# Recognition of an oxoglutarate dehydrogenase inhibitor by a nanobody

The target was the oxoglutarate dehydrogenase inhibitor from Variovorax.

Target sequence: MPRLFIEGPTGIADVVQLQIPRTTVGRSLANTIVLDDLRVSRLHAVIDLEAPFFIVKDLWSKNGVYLNGRKVHARALSSGDTLNVGDCSIRFIAEKDYEEAVAEPLGSIPGFQMHRMVSSAP

Starting nanobody, numbered sequentially rather than by an antibody scheme: QVQLVESGGGSVQAGGSLRLSCAASGQTSSIKFMGWFRQAPGKEREGVAALNVPFDVPYYADSVKGRFTVSLDNAKNTVYLQMNSLKPEDTALYYCAASVGRDIDPFDPKDYDYWGQGTQVTVSA

Backbone model:
Amino acid sequence: MPRLFIEGPTGIADVVQLQIPRTTVGRSLANTIVLDDLRVSRLHAVIDLEAPFFIVKDLWSKNGVYLNGRKVHARALSSGDTLNVGDCSIRFIAEKDYEEAVAEPLGSIPGFQMHRMVSSAP
Amino acid sequence: QVQLVESGGGSVQAGGSLRLSCAASGQTSSIKFMGWFRQAPGKEREGVAALNVPFDVPYYADSVKGRFTVSLDNAKNTVYLQMNSLKPEDTALYYCAASVGRDIDPFDPKDYDYWGQGTQVTVSA
């Protein structure tokens, strides 16, 4: 199962496992991934499993979705790709590359920790 | 203007299934979201499921995830709510709603512009 390494505008990082077949991204609590960032639309983007690919799709968001610095409407993800959604950064890591990274203790991965970076917003 | 008509409600035993329909008419091309809400006696209206219509992206309340499925038939301008594994706590008046806005909270009734009259779902133990 691929993982997302998420960093918000304050630099707090989180690690989230993708939900199959669909992972939604946005500021609303209705999303799978909730980003507490005013530059993120309430219902901003979706990552769909269209086997064998995971496809990111922009849902007509105000500020768009950027894949490796380029604005996209819909695009297949490759391991190591970086998405920018508002001021948040999301790195997509395929399962095979996660297994290599997990050979080190989980707490030793720089910039990643297990907590919700946006869930404590008032 | 948009008109919404719900159907498919009824009585069923716990564990059963029902499919609700919401037929939209009028200026349906303006609709961006369709939502399903429910209200039990003595309780506040709550969001159940919603669909981002142009992208066919659904959203579900935690209480119904894995049991309910929202879907769209574009040819008929009709949204369905398939309700499986029904529980007595699912008993409520179910409302269909539509929004022309793109930036909404899918479970906030105030973000929806048009409402149906509701259809009753009763789940007996």

All structures were predicted, and each outcome came from comparing computed interfaces, not from measurement.

## The contacts around target Trp60 and Leu43

With S29F and R102P, the binder's predicted hold on the target loosened sharply. Binder Arg102, in CDR3, had rested against target Trp60, while binder Ser29 had no lasting contact. The mutant could not be placed reliably on the target, leaving the cause open, and the starting design remained the baseline.

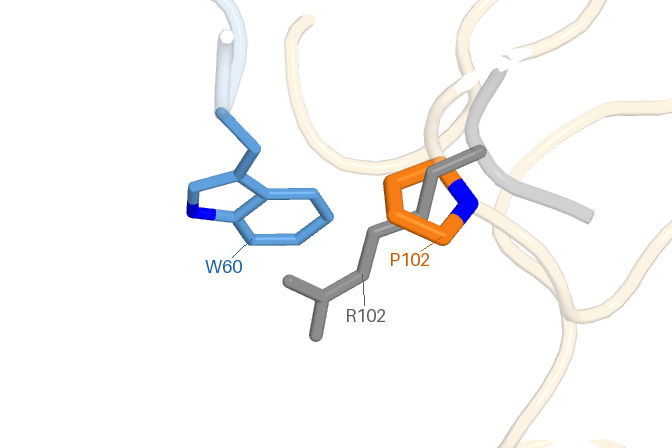
R102P beside target Trp60, with the old side chain in gray, the new one in orange and the target in blue. The close-ups each come from a single predicted structure, whose polar contacts are dashed; only those that persist from model to model count as bonds in the text.

The pair N52R and Y59M seemed to hurt modelled binding badly. In CDR2, Tyr59 had lain across target Thr24, Ala30 and Leu43, and Asn52 had grazed target Leu59. No dependable complex emerged. Flexible methionine may have replaced the flat ring poorly, or arginine may have crowded the site.

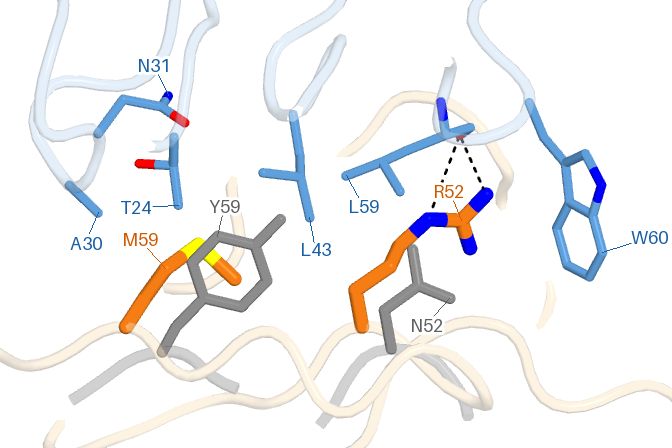
Y59M and N52R among target Thr24, Ala30, Leu43 and Leu59.

The F33V and R102P swaps boosted predicted affinity and became the baseline. Binder Phe33 had pressed on target Leu43, which valine scarcely reached, and Pro102 gave up the arginine's contact with target Trp60. The gains lay elsewhere: binder Asp103 formed a salt bridge with target Arg27 and settled against Ser41, while binder Asp105 hydrogen-bonded to target Ser28. A smaller side chain and a stiffer backbone perhaps let CDR3 reseat itself. Evidently R102P could be accommodated, depending on its partner.

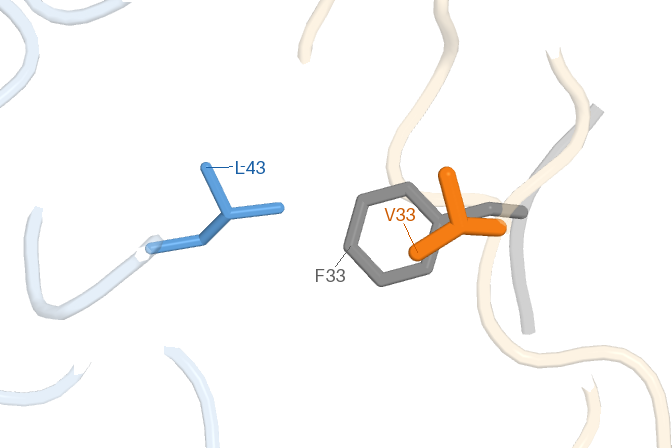
F33V next to target Leu43.

## CDR3 along target Ser28, Ala30 and Arg42

With I104L and F107T, the computed grip slackened greatly. Binder Ile104 had only brushed target Arg42 and Leu43, while binder Phe107 had covered target Ala30. Small, polar threonine would offer that methyl group less shelter, but the mutant's position was too uncertain to confirm this.

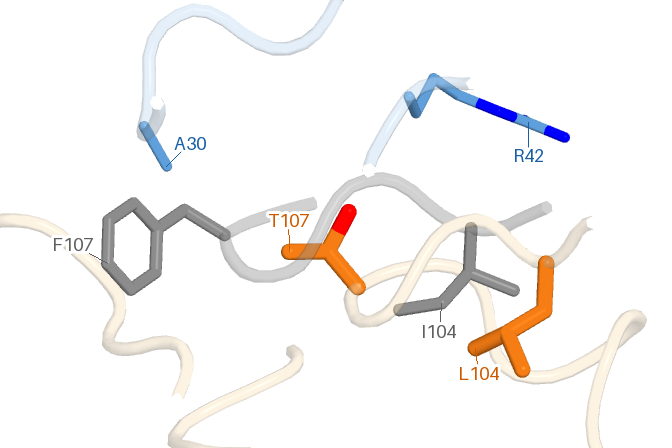
I104L and F107T near target Ala30 and Arg42.

V100L with D105E appeared to help predicted binding, and both were carried forward. Binder Glu105 kept the hydrogen bond to target Ser28 and also lay against Ser28 and Arg42, plausibly thanks to its extra methylene. Binder Lys32 regained a contact with target Trp60 seen in the starting design, while Asp103 lost its bridge to target Arg27. Neither residue at binder position 100 steadily touched the target, although an indirect contribution remained possible.

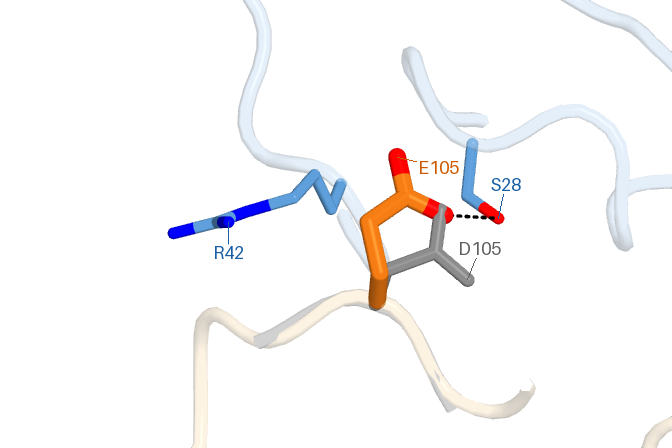
D105E with target Ser28 and Arg42.

## The patch at target Ala30 and the neighbouring Leu59

The Y59M and I104L swaps severely compromised expected affinity. They removed the binder's ring from target Thr24, Ala30 and Leu43 and altered a light contact with Arg42 and Leu43, leaving no trustworthy arrangement. Each swap had already appeared in a poor mutant, but neither had been tested alone.

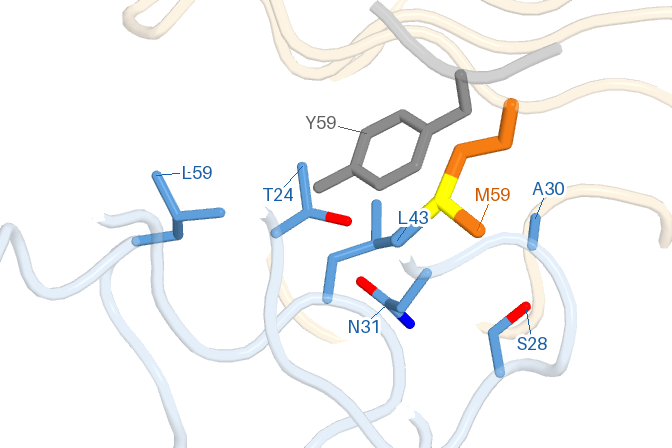
Y59M facing target Thr24, Ala30 and Leu43.

With Y59P and P106S, the modelled hold became far weaker, and the binder's placement was unresolved. Its Tyr59 and Pro106 had shared target Ala30 and Leu43. The swaps probably stripped nonpolar cover from both residues, and proline may also have distorted the backbone at binder position 59.

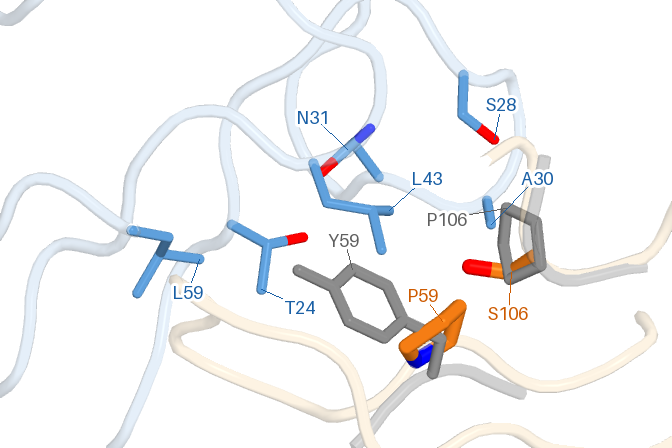
Y59P and P106S, laid onto the baseline pose, near target Thr24, Ala30 and Leu43.

F55I with F107L looked very damaging to computed binding. Binder Phe55 had spanned target Leu59 and Trp60, whereas isoleucine met Lys57 and Leu59. Binder Leu107 failed to maintain the contact with target Ala30. New contacts from binder Val57 to target Val46 and binder Pro102 to target Trp60 did not compensate, suggesting that hydrophobicity alone could not replace at least one of the rings.

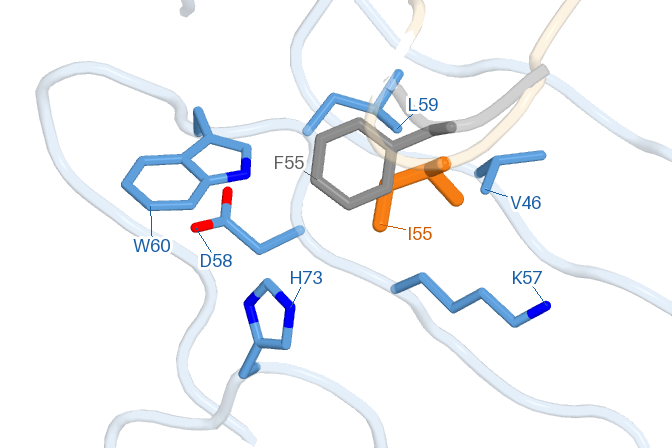
F55I among target Lys57, Leu59, Trp60 and His73.

The Y59P and F107L swaps cut predicted affinity steeply. Both original binder rings had bordered target Ala30, whose small side chain leaves room for large neighbours. Removing them plausibly uncovered it, though there was no credible complex to inspect.

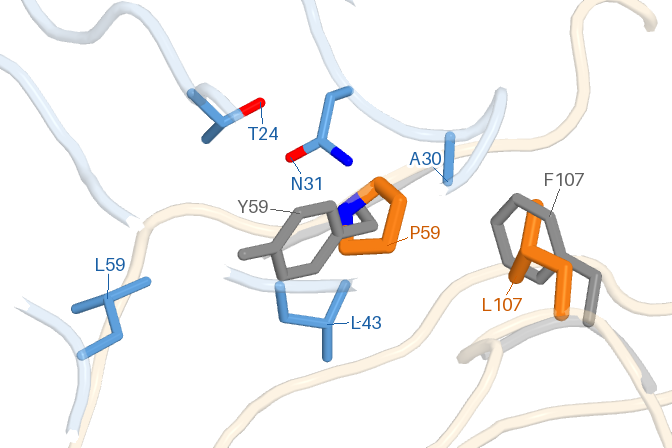
Y59P and F107L, overlaid on the baseline pose, with target Thr24, Ala30 and Leu43.

With P54V and Y59E, the binder's expected hold loosened drastically, and no clear binding mode remained. Binder Pro54 had leaned on target Trp60. Valine may have disturbed that turn of CDR2, while glutamate would have brought a charge to the largely nonpolar patch beneath binder Tyr59.

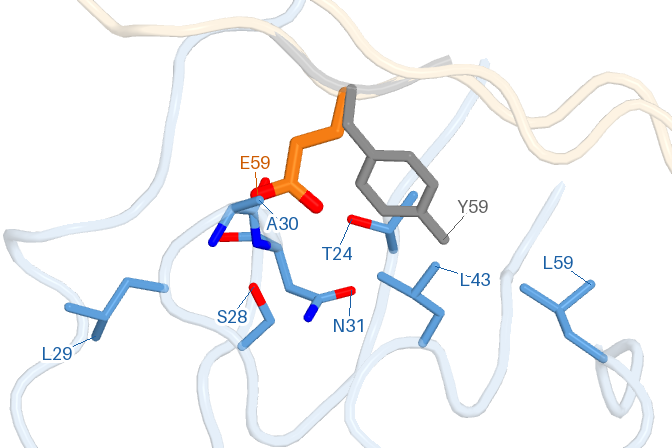
Y59E, superposed on the baseline pose, opposite target Thr24, Ala30 and Leu43.

P54V with P106L seemed to do great harm to modelled binding. The binder's Pro54 had met target Trp60, and its Pro106 target Ala30 and Leu43. Both replacements were nonpolar, so proline's compact shape or backbone restraint may have mattered, but the new contacts could not be read reliably.

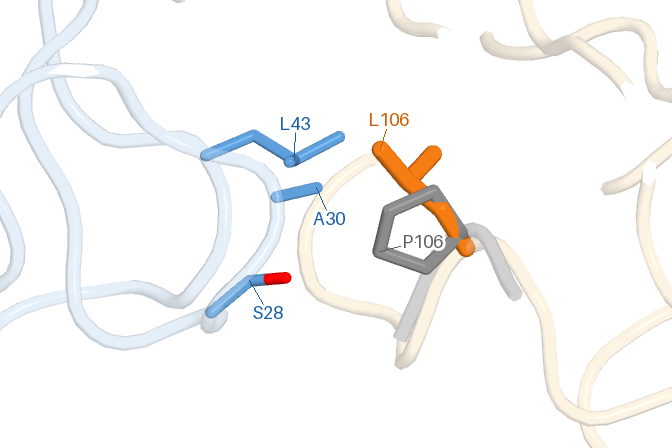
P106L beside target Ser28, Ala30 and Leu43.

The N52D and Y59K swaps deeply undermined computed affinity and gave no settled orientation. The original binder residues had faced target Leu59 and the Thr24, Ala30 and Leu43 patch, respectively. Burying charges there would cost hydration with little return, which might explain why mutants with either charge at position 59 fared badly.

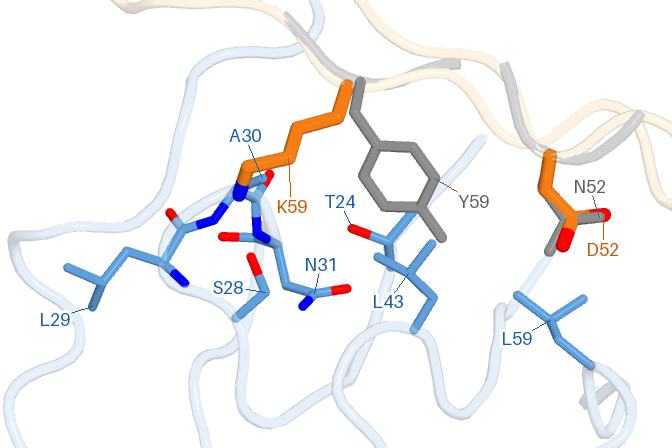
Y59K and N52D, laid onto the baseline pose, near target Thr24, Ala30, Leu43 and Leu59.

## CDR2 across target Arg22, Leu59 and Trp60

With F55L and P58S, the predicted grip weakened greatly. Binder Leu55 retained target Leu59 but not Trp60, and Ser58 only skimmed target Arg22, against which the proline had nestled. Binder Lys32 also parted from target Trp60, so the interface thinned in several places at once.

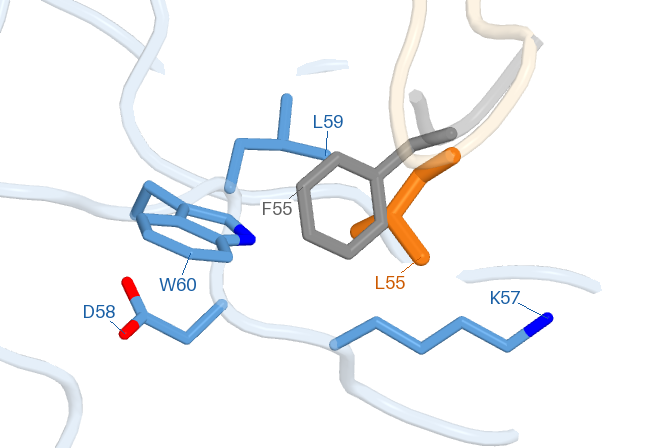
F55L alongside target Lys57, Leu59 and Trp60.

V33T with F55Y appeared to hurt expected binding severely. Binder Thr33, like valine, hardly reached target Leu43. Binder Tyr55 left target Trp60, lay against Lys57, Leu59 and His73, and hydrogen-bonded to His73. Binder Val57 and Pro102 picked up target Val46 and Trp60, respectively. These contacts did not explain so large a decline.

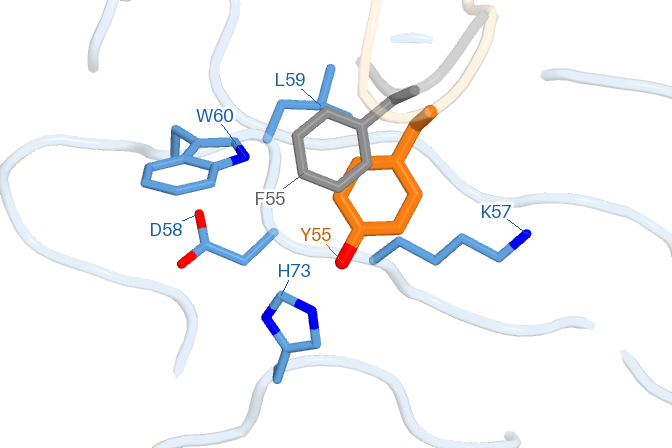
F55Y with target Lys57, Leu59, Trp60 and His73.

The Y59F and P106G swaps heavily compromised predicted affinity, leaving the binder without a well-defined seat. Both positions had covered target Ala30 and Leu43. Phenylalanine preserved the ring, so the cause could have been the missing hydroxyl, glycine's flexibility and lack of a side chain, or both.

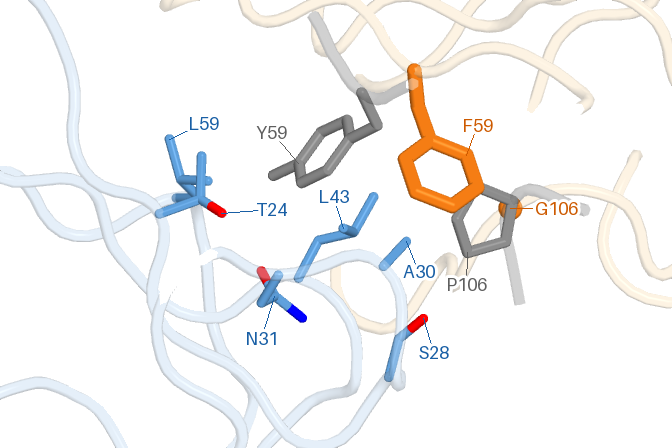
Y59F and P106G facing target Thr24, Ala30 and Leu43.

With N52I and V53K, the modelled hold tightened, and this mutant became the baseline. Where asparagine had grazed target Leu59, binder Ile52 engaged both Leu43 and Leu59, a natural match for a branched hydrocarbon. Unlike valine, binder Lys53 reached target Trp60, whose indole can accommodate a lysine's long chain. Binder Pro54 gained target Leu59 and binder Val57 gained target Val46, while Phe55 shifted from target Leu59 and Trp60 to Lys57. The benefit could not be assigned to either swap alone.

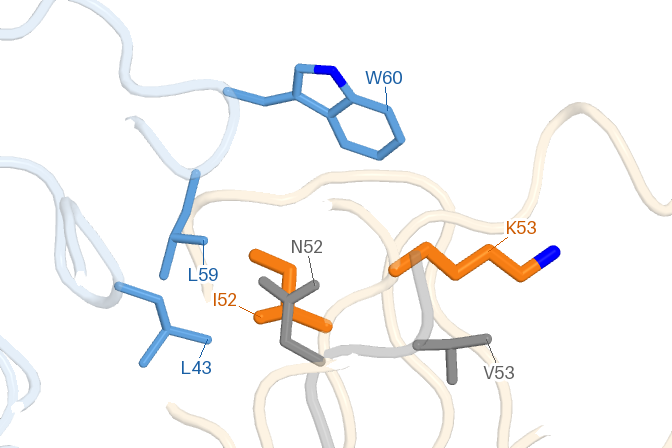
N52I and V53K with target Leu43, Leu59 and Trp60.

## Target Arg42 and the surface at His73

F55A with D103N seemed to hurt computed binding, and the baseline stood. Binder Ala55 made a backbone hydrogen bond to target Arg22 but forfeited the ring's contacts with Lys57, His73 and Ala74. Binder Asn103 still hydrogen-bonded to target Arg42 but, being neutral, lost the salt bridge. Binder Asp111 lost its bridge to that arginine too, although Glu105 gained one. Reduced packing, weaker charge pairing or both may have been responsible.

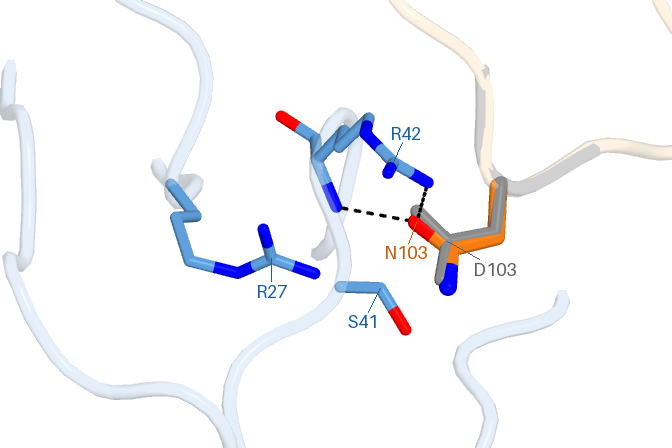
D103N near target Arg27, Ser41 and Arg42.

## The whole interface

The best design carried F33V, N52I, V53K, V100L, R102P and D105E. It was predicted to bind far better than the starting nanobody, with a confidently modelled interface.

Final sequence: QVQLVESGGGSVQAGGSLRLSCAASGQTSSIKVMGWFRQAPGKEREGVAALIKPFDVPYYADSVKGRFTVSLDNAKNTVYLQMNSLKPEDTALYYCAASLGPDIEPFDPKDYDYWGQGTQVTVSA

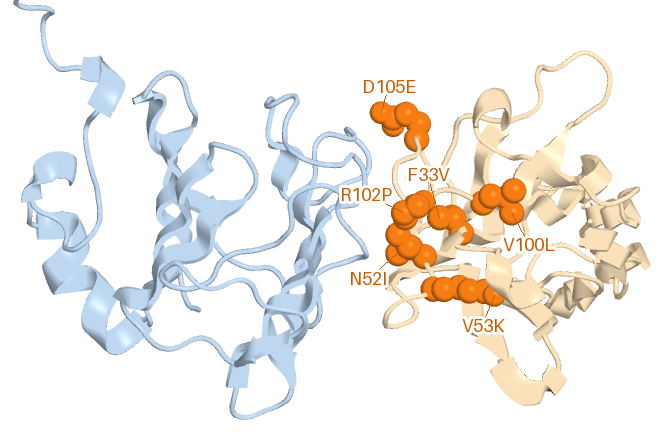
The final complex, with the target in pale blue, the binder in pale orange and the side chains that differ from the start as orange spheres.

The predictions favored nonpolar cover over target Ala30, Leu43 and Leu59, supplied by binder rings at Tyr59 and Phe107, compact prolines at 54 and 106, and branched Ile52 and Val57. Target Trp60 was met by binder Lys32, Lys53, Pro54 and, in the final complex, Pro102. Binder Phe55 lay against target Lys57, His73 and Ala74, and binder Pro58 against target Arg22. The polar region favored an acidic CDR3, with Asp103 and Asp111 pairing with target Arg42 and Glu105 hydrogen-bonding to target Ser28.

The predictions disfavored every mutant that replaced binder Tyr59, Phe55, Phe107, Ile104, Asp103 or the prolines at 54, 58 and 106, even conservatively, as well as those with a charge at position 52. Because swaps always came in pairs, these remained cautions about combinations, and the cost of any single swap was unknown.